The target is the C-terminal sensor domain of a DeoR-like transcriptional repressor protein from Sphingobacterium sp.: MVTHSLPIANILANLPNISLIFAGGAFCKSSLTMQGQQTISTFEEIYADVSFIGVCSLDPYRGLTARTREETAIKRVLCQNSMNIVAATTSNKLDTLASFLTCRASDISYLITEKDPSDRILQPYVEQGITIL

The starting design is a 78-residue minibinder: MSSRSRRYIIILFPLFDDDDDDDDESPDDRKKNYGLMFDRMYKVIRILAKRSNFSARRAFSILILFYFHIRRRLWRRR

Backbone model:
């Protein structure tokens, strides 16, 4: 399992029989993650079968967007190098936009939210090919 | 020599931001909402495990991480 998050790496380090790759870089105290070119380069060399990501902003037509170039750069590599993307968010992040484009909504495989899968707010995401259970 | 089967690579990023903009959500509603999200994450993980070479050990690890993300959010919002 691979991460750039210190809290996630700590949990994984305490689980038996789990292989951990902790992507290095410059430590960002506000997010508790490794950031920068070294971190990006590590993820560029990895093809993931599945990546689990959070959402800053997601729109069915304009895609997944983020607040900073640093976050965008890393998430963009994941979108390019993952066979499956699982995005998890509370629904208040849906139908919103931030400054930097990460990927298309159609690049997301599964969207996890607290809304009922039949909720009308989710229909445009289903139409983009996202699976919502 | 080692197995010829392909290694299954999972990337885990932080799922919830510390500066979440949920400003009028009650603590009980937040707990219910995160519980629903956990149940739905479980369903997704079951599908991925069935369709790909996704071990039960890795599935369990992801659910543990998601549970701790939820618990951290609920604790901080008290």
């Amino acid at each position: 399992m691979v991460t750039h998050s210190l809290p996630i790496a700590n949990i994984l380090a305490n689980l038996p029989n789990i292989s951990l790759i902790f992507a290095g870089g410059a430590f960002c105290k506000s997010s508790l993650t490794m950031q920068g070119q070294q971190t990006i380069s590590t993820f560029e060399e990895i093809y993931a079968d599945v990546s689990f990501i959070g959402v800053c902003s997601l729109d069915p037509y304009r895609g997944l967007t983020a607040r900073t170039r640093e976050e965008t750069a890393i998430k963009r590599v994941l979108c390019q190098n993952s066979m499956n993307i699982v995005a998890a968010t509370t629904s208040n992040k849906l139908d919103t936009l931030a400054s930097f484009l990460t990927c298309r909504a159609s690049d997301i495989s599964y969207l996890i939210t607290e809304k009922d899968p039949s909720d009308r707010i989710l229909q445009p995401y289903v139409e983009q090919g996202i699976t919502i259970l | 020599m080692s197995s010829r089967s392909r290694r299954y690579i999972i990337i885990l990023f932080p799922l919830f931001d510390d500066d979440d903009d949920d400003d009028d959500e009650s603590p009980d509603d937040r707990k219910k909402n995160y519980g629903l999200m956990f149940d739905r994450m479980y369903k997704v993980i079951r599908i991925l495990a069935k369709r790909s070479n996704f071990s039960a050990r890795r599935a369990f690890s992801i659910l543990i991480l998601f549970y701790f993300h939820i618990r951290r959010r609920l604790w901080r919002r008290r």

The site is an open stretch of the target's β-sheet. Binder residues 9 to 13 form a strand that pairs with target Val2 on one side and Asp49 to Phe52 on the other. An acidic binder loop follows, reaching target Arg67. The binder's first helix lies across target Ala88 to Thr90 and Tyr110 to Lys115, and its second meets target Met1, Ile8, Ile11 and Leu12.

Every structure and binding effect described here is a computational prediction, not a measurement. Each trial mutates the parent, the best binder so far, and its mutations are dropped unless stated otherwise.

## Trial 1: position 47

Ile47 to Val is predicted to leave binding essentially unchanged. Valine keeps this first-helix position's contact with target Leu133 and also meets Tyr110, so either branched nonpolar side chain seems to serve.

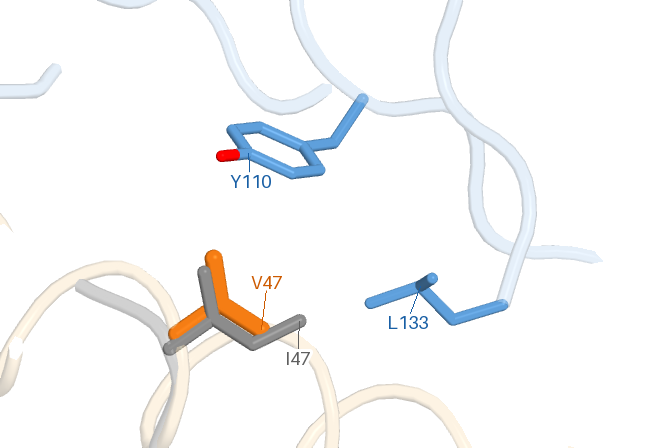
Ile47 to Val beside target Tyr110 and Leu133, with the old side chain gray, the new one orange and the target's residues blue. Here and below, any dashes link polar atoms that lie close in one sampled model; the text follows the consensus of the predictions, so the two can differ.

## Trial 2: position 40

Arg40 to Ile is predicted to weaken binding sharply. From the first helix, arginine hydrogen-bonds to the backbone of target Thr113, Glu114 and Lys115. Isoleucine's side chain cannot donate such bonds, and the variant has no reliable placement, suggesting that they anchor the helix.

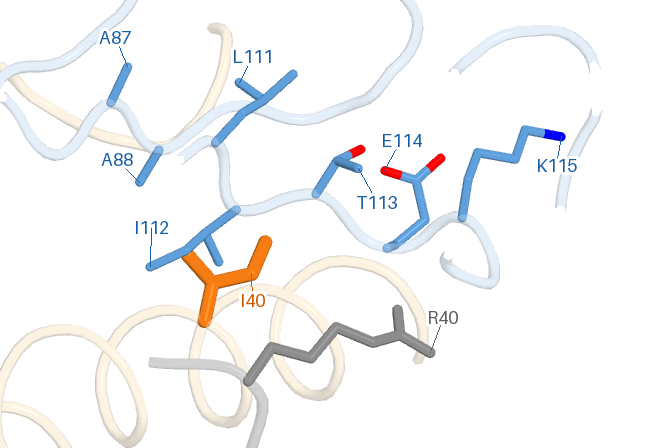
Arg40 to Ile, laid onto the parent's pose, near target Ile112 to Lys115.

## Trial 3: positions 5, 8, 15 and 33

Together, Ser5 to Lys, Tyr8 to Leu, Leu15 to Trp and Asn33 to Lys are predicted to strengthen binding. Position 5 makes no lasting contact before or after, and position 8 stays against target Asp49. Just past the strand, Trp15 keeps leucine's contact with target Phe52 and hydrogen-bonds to the Ile53 backbone, something leucine's side chain cannot do. In the first helix, Lys33 adds target Thr90 to an existing Glu114 contact. This trial cannot apportion the credit, and all four mutations enter the parent.

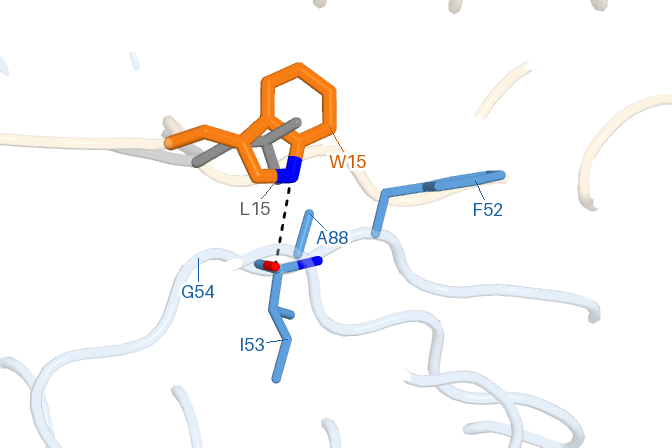
Leu15 to Trp among target Phe52, Ile53, Gly54 and Ala88.

## Trial 4: positions 9, 11, 41 and 57

Combining Ile9 to Asn, Ile11 to Pro, Met41 to Ala and Arg57 to Glu weakens predicted binding greatly. Asn9 loses the strand's backbone bonds to target Asp49 and Val50, and Pro11, which has no amide hydrogen, loses its bond to Val50. In the helices, Ala41 gives up target Phe52 and Val86, while Glu57 only grazes Ile18. Broken strand pairing is a likely cause, though no mutation is isolated.

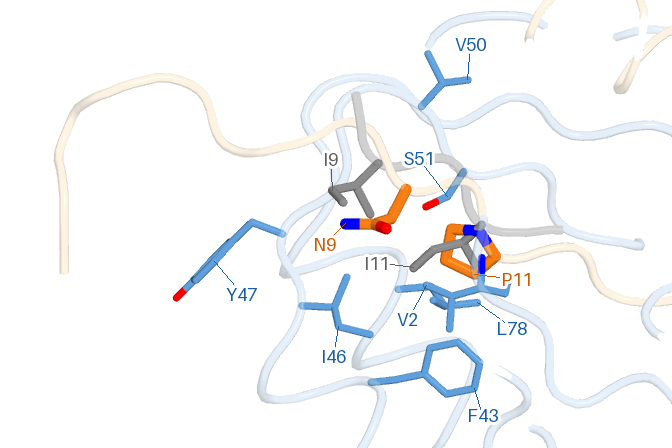
Ile11 to Pro and Ile9 to Asn near target Phe43, Ile46, Val50 and Leu78.

## Trial 5: position 33

Lys33 to Asn, a return to the starting residue, is predicted to weaken binding. Asparagine still touches target Glu114 but no longer Thr90, and binder Asp17 loses a salt bridge to target Lys93. Lysine thus contributes in this parent, perhaps through its longer reach and a charge that suits the nearby glutamate.

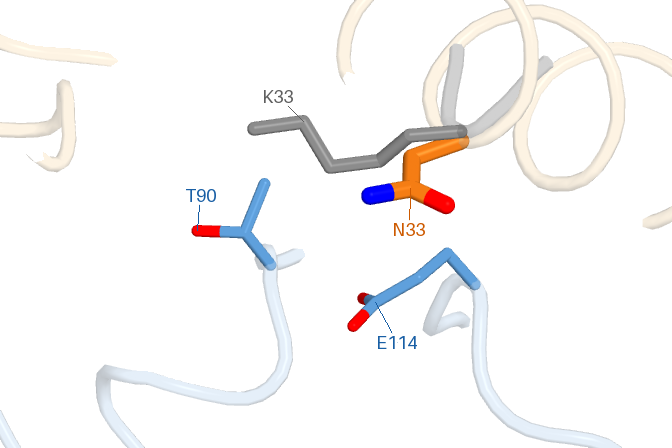
Lys33 to Asn beside target Thr90 and Glu114.

## Trial 6: position 57

With Arg57 to Val, predicted binding holds steady. This second-helix position loses target Asn17 but keeps Ile18. Arginine forms no salt bridge here, which may be why its charge is dispensable.

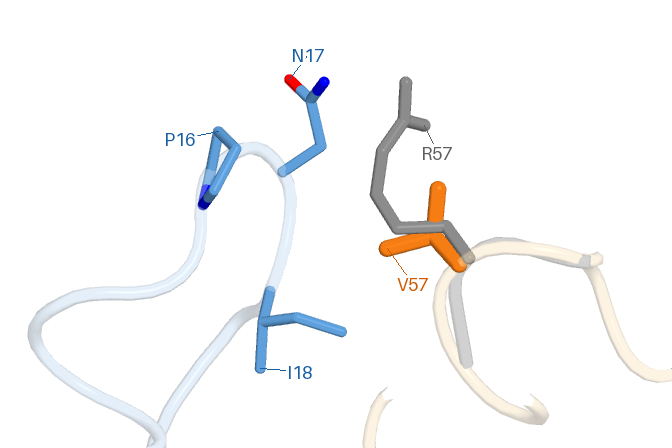
Arg57 to Val beside target Pro16, Asn17 and Ile18.

## Trial 7: positions 8, 11, 14 and 51

Leu8 to Lys, Ile11 to Leu, Pro14 to Met and Arg51 to Phe are jointly predicted to weaken binding severely. Lys8 gains a salt bridge with target Asp49, and Leu11 retains isoleucine's contacts. However, Met14 loses proline's packing against target Ser5, Ile8 and Thr33, and Phe51 loses the first helix's hydrogen bond to Tyr110. Backbone bonds from binder Ile9 and the Trp15 hydrogen bond also suffer, and the losses apparently outweigh the new charge pair.

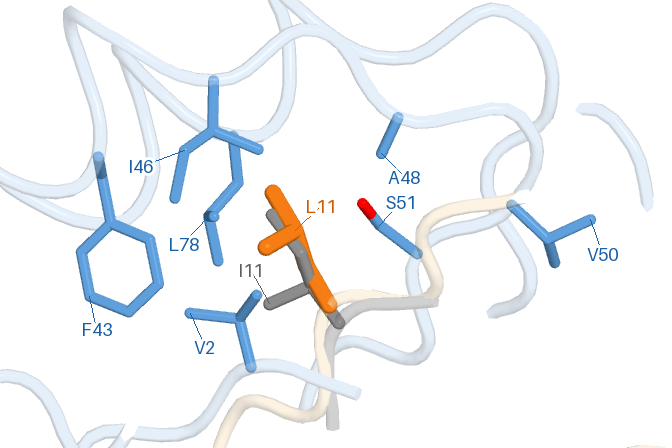
Ile11 to Leu among target Val2, Phe43, Ile46, Ala48 and Leu78.

## Trial 8: positions 8, 33, 36 and 57

A large drop in predicted binding follows Leu8 to Val, Lys33 to Asp, Leu36 to Pro and Arg57 to Val. Val57 was neutral alone, which points toward the others. Asp33 brings a negative charge near target Glu114 and hardly touches it, while Pro36 may distort the first helix. Val8 bonds to target Asp49 through its backbone, but neighboring binder Ile9 loses bonds to Asp49 and Val50.

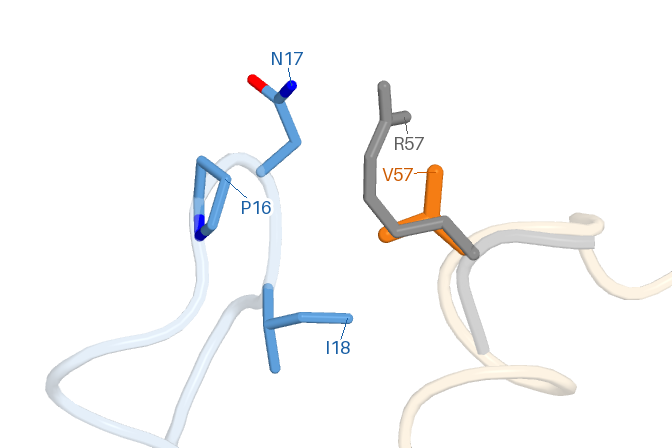
Arg57 to Val near target Pro16, Asn17 and Ile18.

## Trial 9: position 37

Met37 to Gln is predicted to weaken binding substantially. Methionine reaches from the first helix across target Ala88 to Thr90 and Ile112 to Glu114. Glutamine hydrogen-bonds to the Thr89 backbone but keeps packing only against Thr113 and Glu114. One bond probably does not repay the cost of stripping water from a polar amide here.

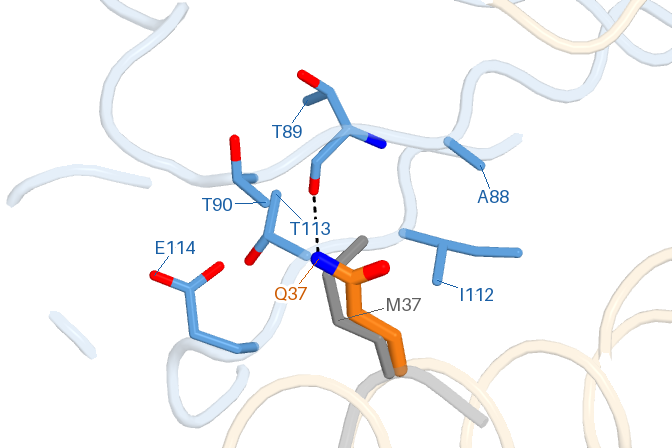
Met37 to Gln between target Ala88 to Thr90 and Ile112 to Glu114.

## Trial 10: positions 12, 40, 44 and 68

Leu12 to Tyr, Arg40 to Gly, Val44 to Trp and Phe68 to Met produce much weaker predicted binding. Tyr12 leaves target Val2 and Thr3 for Ile74, Lys75 and Leu78, the parent's partners for binder Phe13, suggesting that the strand has slipped. Gly40 loses arginine's hydrogen bonds. Trp44 touches more of the target sheet and Met68 keeps target Ile11, but neither rescues the combination.

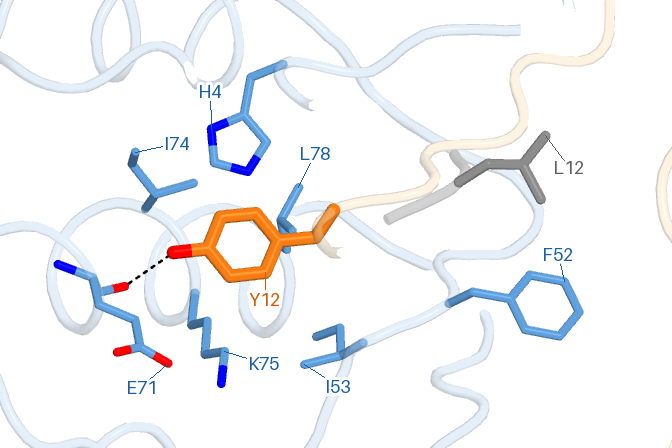
Leu12 to Tyr near target His4, Ile74, Lys75 and Leu78, with the parent laid onto the new pose.

## Trial 11: positions 10, 13, 40 and 47

Ile10 to Lys, Phe13 to Tyr, Arg40 to Ala and Ile47 to Leu are predicted to weaken binding drastically. No dependable complex emerges, so only the old contacts offer clues. Lysine puts a charge where Ile10 met target Met1 and Phe52, and tyrosine adds a hydroxyl near target Ile53, Ile74 and Leu78. Leu47 is conservative, but losing Arg40 could be enough, given trial 2.

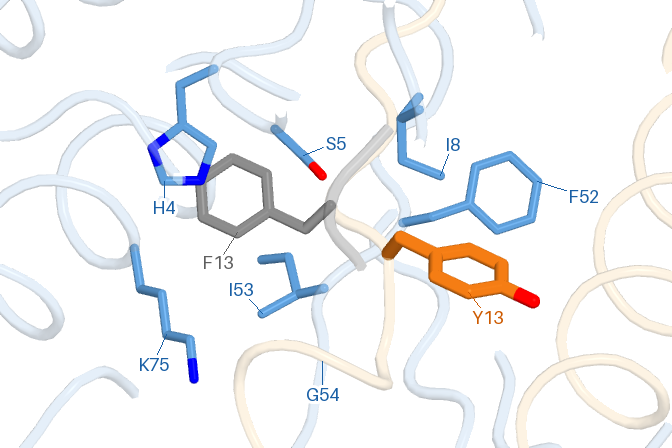
Phe13 to Tyr near target His4, Phe52, Ile53 and Lys75.

## Trial 12: position 14

Pro14 to Ala weakens binding in the prediction. At the strand's end, proline rests against target Ser5, Ile8 and Thr33, whereas alanine only brushes Ile8. Binder Trp15 also loses its bond to target Ile53, so the rigid ring may both supply packing and position its neighbor.

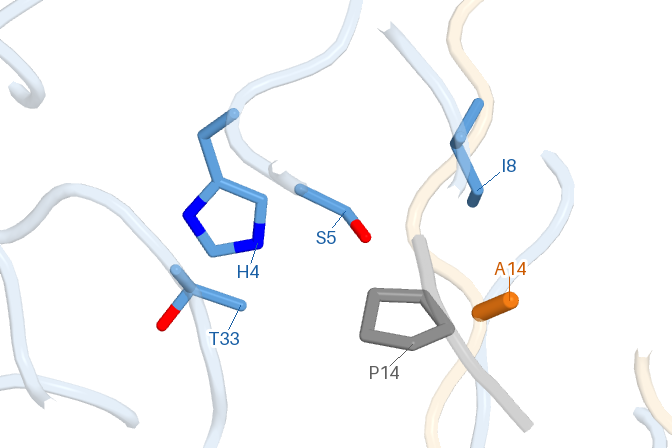
Pro14 to Ala beside target His4, Ser5, Ile8 and Thr33.

## Trial 13: positions 13, 19, 37 and 62

Predicted binding falls steeply with Phe13 to Val, Asp19 to Glu, Met37 to His and Ile62 to Lys. The variant cannot be placed with confidence. Valine may underfill the space by target Ile74 and Leu78, while His37 and Lys62 put polar groups at packed positions, the latter by target Met1 and Phe52. Glu19 keeps the charge that paired with target Arg67. Their separate effects are unknown.

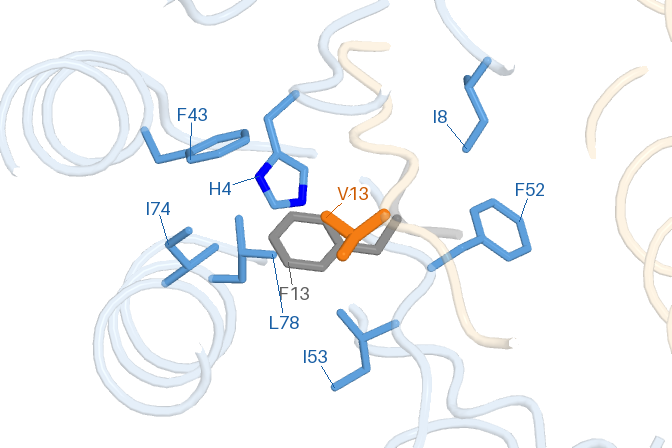
Phe13 to Val among target Phe43, Ile53, Ile74 and Leu78.

## Trial 14: position 57

Arg57 to Ile makes no appreciable difference to predicted binding. Like valine, isoleucine keeps target Ile18 and gives up Asn17, further evidence of a tolerant position.

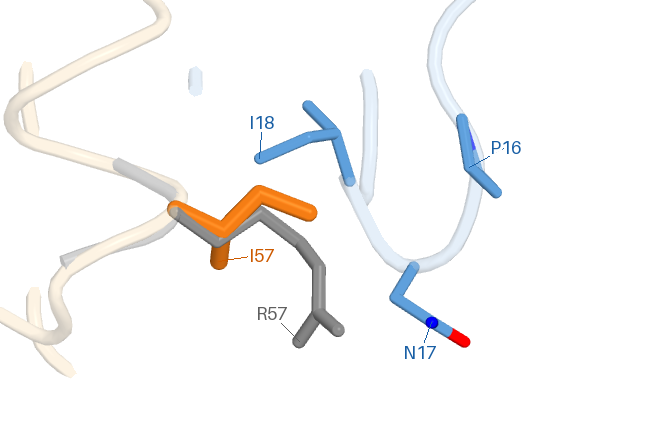
Arg57 to Ile beside target Pro16, Asn17 and Ile18.

## Trial 15: positions 14, 40, 57 and 62

Pro14 to Ile, Arg40 to Ala, Arg57 to Gln and Ile62 to Gln are predicted to weaken binding heavily. The binder shifts on the target. Ile14 makes only glancing contacts, Ala40 exchanges hydrogen bonds for packing against target Phe52 and Ile112, Gln57 loses steady contact, and Gln62 leaves target Met1 and Phe52. Positions 14 and 40 are plausible causes, having each proved sensitive alone.

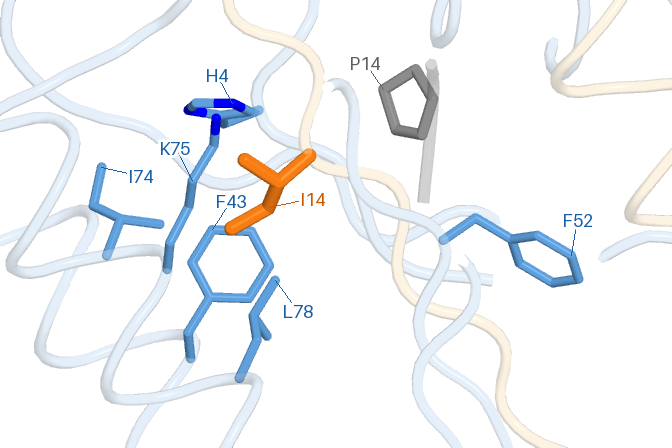
Pro14 to Ile near target His4, Phe52 and Ile74, with the parent laid onto the new pose.

## Trial 16: position 65

Leu65 to Met leaves predicted binding about where it was. Both side chains reach from the second helix to target Ile8, Ile11 and Leu12, and flexible methionine seems an equivalent partner for this nonpolar patch.

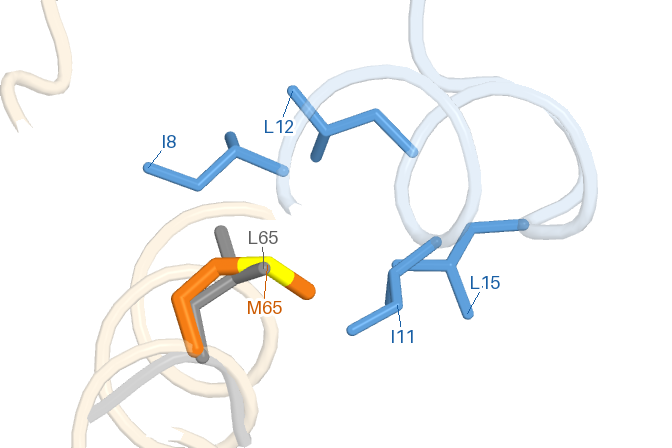
Leu65 to Met against target Ile8, Ile11, Leu12 and Leu15.

## Trial 17: positions 10, 19, 37 and 57

Ile10 to Leu, Asp19 to Asn, Met37 to Ala and Arg57 to Trp have little net effect on predicted binding. Leu10 preserves the backbone bond to target Val2, Asn19 loses the Arg67 salt bridge, and Trp57 lies against target Pro16 and Asn17. Ala37 surrenders most of methionine's packing, although binder Phe16 now meets target Thr89 and Thr90 and may compensate. Set against trial 9, this suggests that position 37 accepts a small nonpolar residue more readily than a polar one.

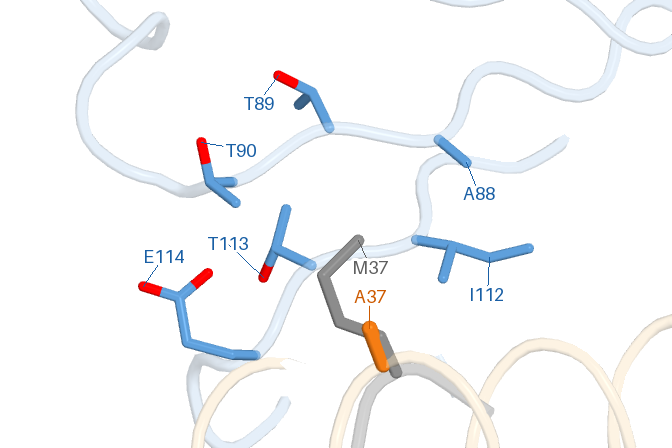
Met37 to Ala between target Ala88 to Thr90 and Ile112 to Glu114.

## Trial 18: position 65

Leu65 to Val is predicted to strengthen binding, and the variant becomes the parent. Valine touches the same target Ile8, Ile11 and Leu12 as leucine and methionine, so its contacts do not explain the gain. The shorter side chain may let the binder settle differently: binder Pro14 gains a backbone bond to target Gly54, although that bond also appeared in the unfavorable trial 5.

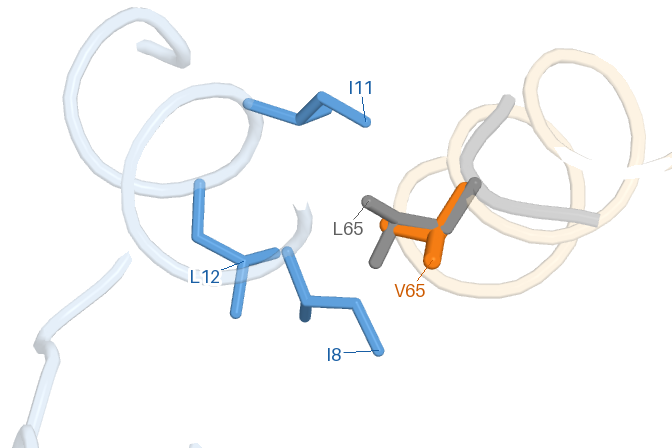
Leu65 to Val against target Ile8, Ile11 and Leu12.

## What the target favors

The best design overall is: MSSRKRRLIIILFPWFDDDDDDDDESPDDRKKKYGLMFDRMYKVIRILAKRSNFSARRAFSILIVFYFHIRRRLWRRR

It carries Ser5 to Lys, Tyr8 to Leu, Leu15 to Trp, Asn33 to Lys and Leu65 to Val. Its interface is confidently modelled, and it is predicted to bind much more strongly than the starting design.

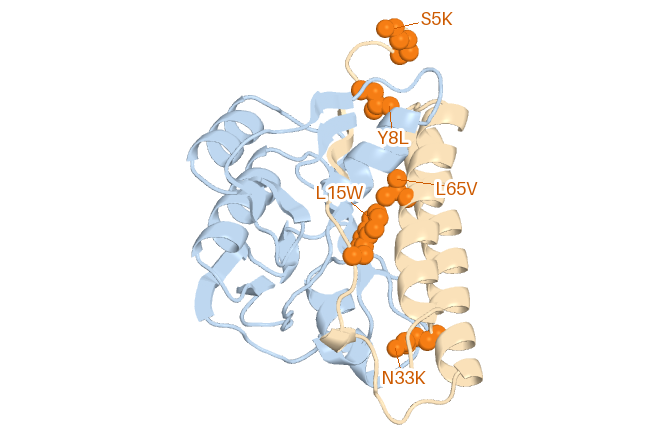
The final complex, with the target pale blue, the binder pale orange and side chains that differ from the start as orange spheres.

The predictions favor a binder with a nonpolar strand at positions 9 to 13, its backbone paired with target Val2 and Asp49 to Phe52 and its Phe13 against target Ile74 and Leu78. Support for these side chains comes from contacts and combined mutations. Single mutations give firmer support to rigid Pro14, to Arg40 as a donor to the target backbone at 113 to 115, and to Lys33 near target Glu114.

On the helices, the predictions favor methionine over glutamine at binder position 37, with alanine tolerated in one combination, and compact valine at 65. Position 47 accepts valine, and 57 accepts several side chains. They argue against removing Arg40 or Pro14 and, less directly, against proline within the strand or first helix, an acid at 33, and polar groups at packed positions such as 10 and 62.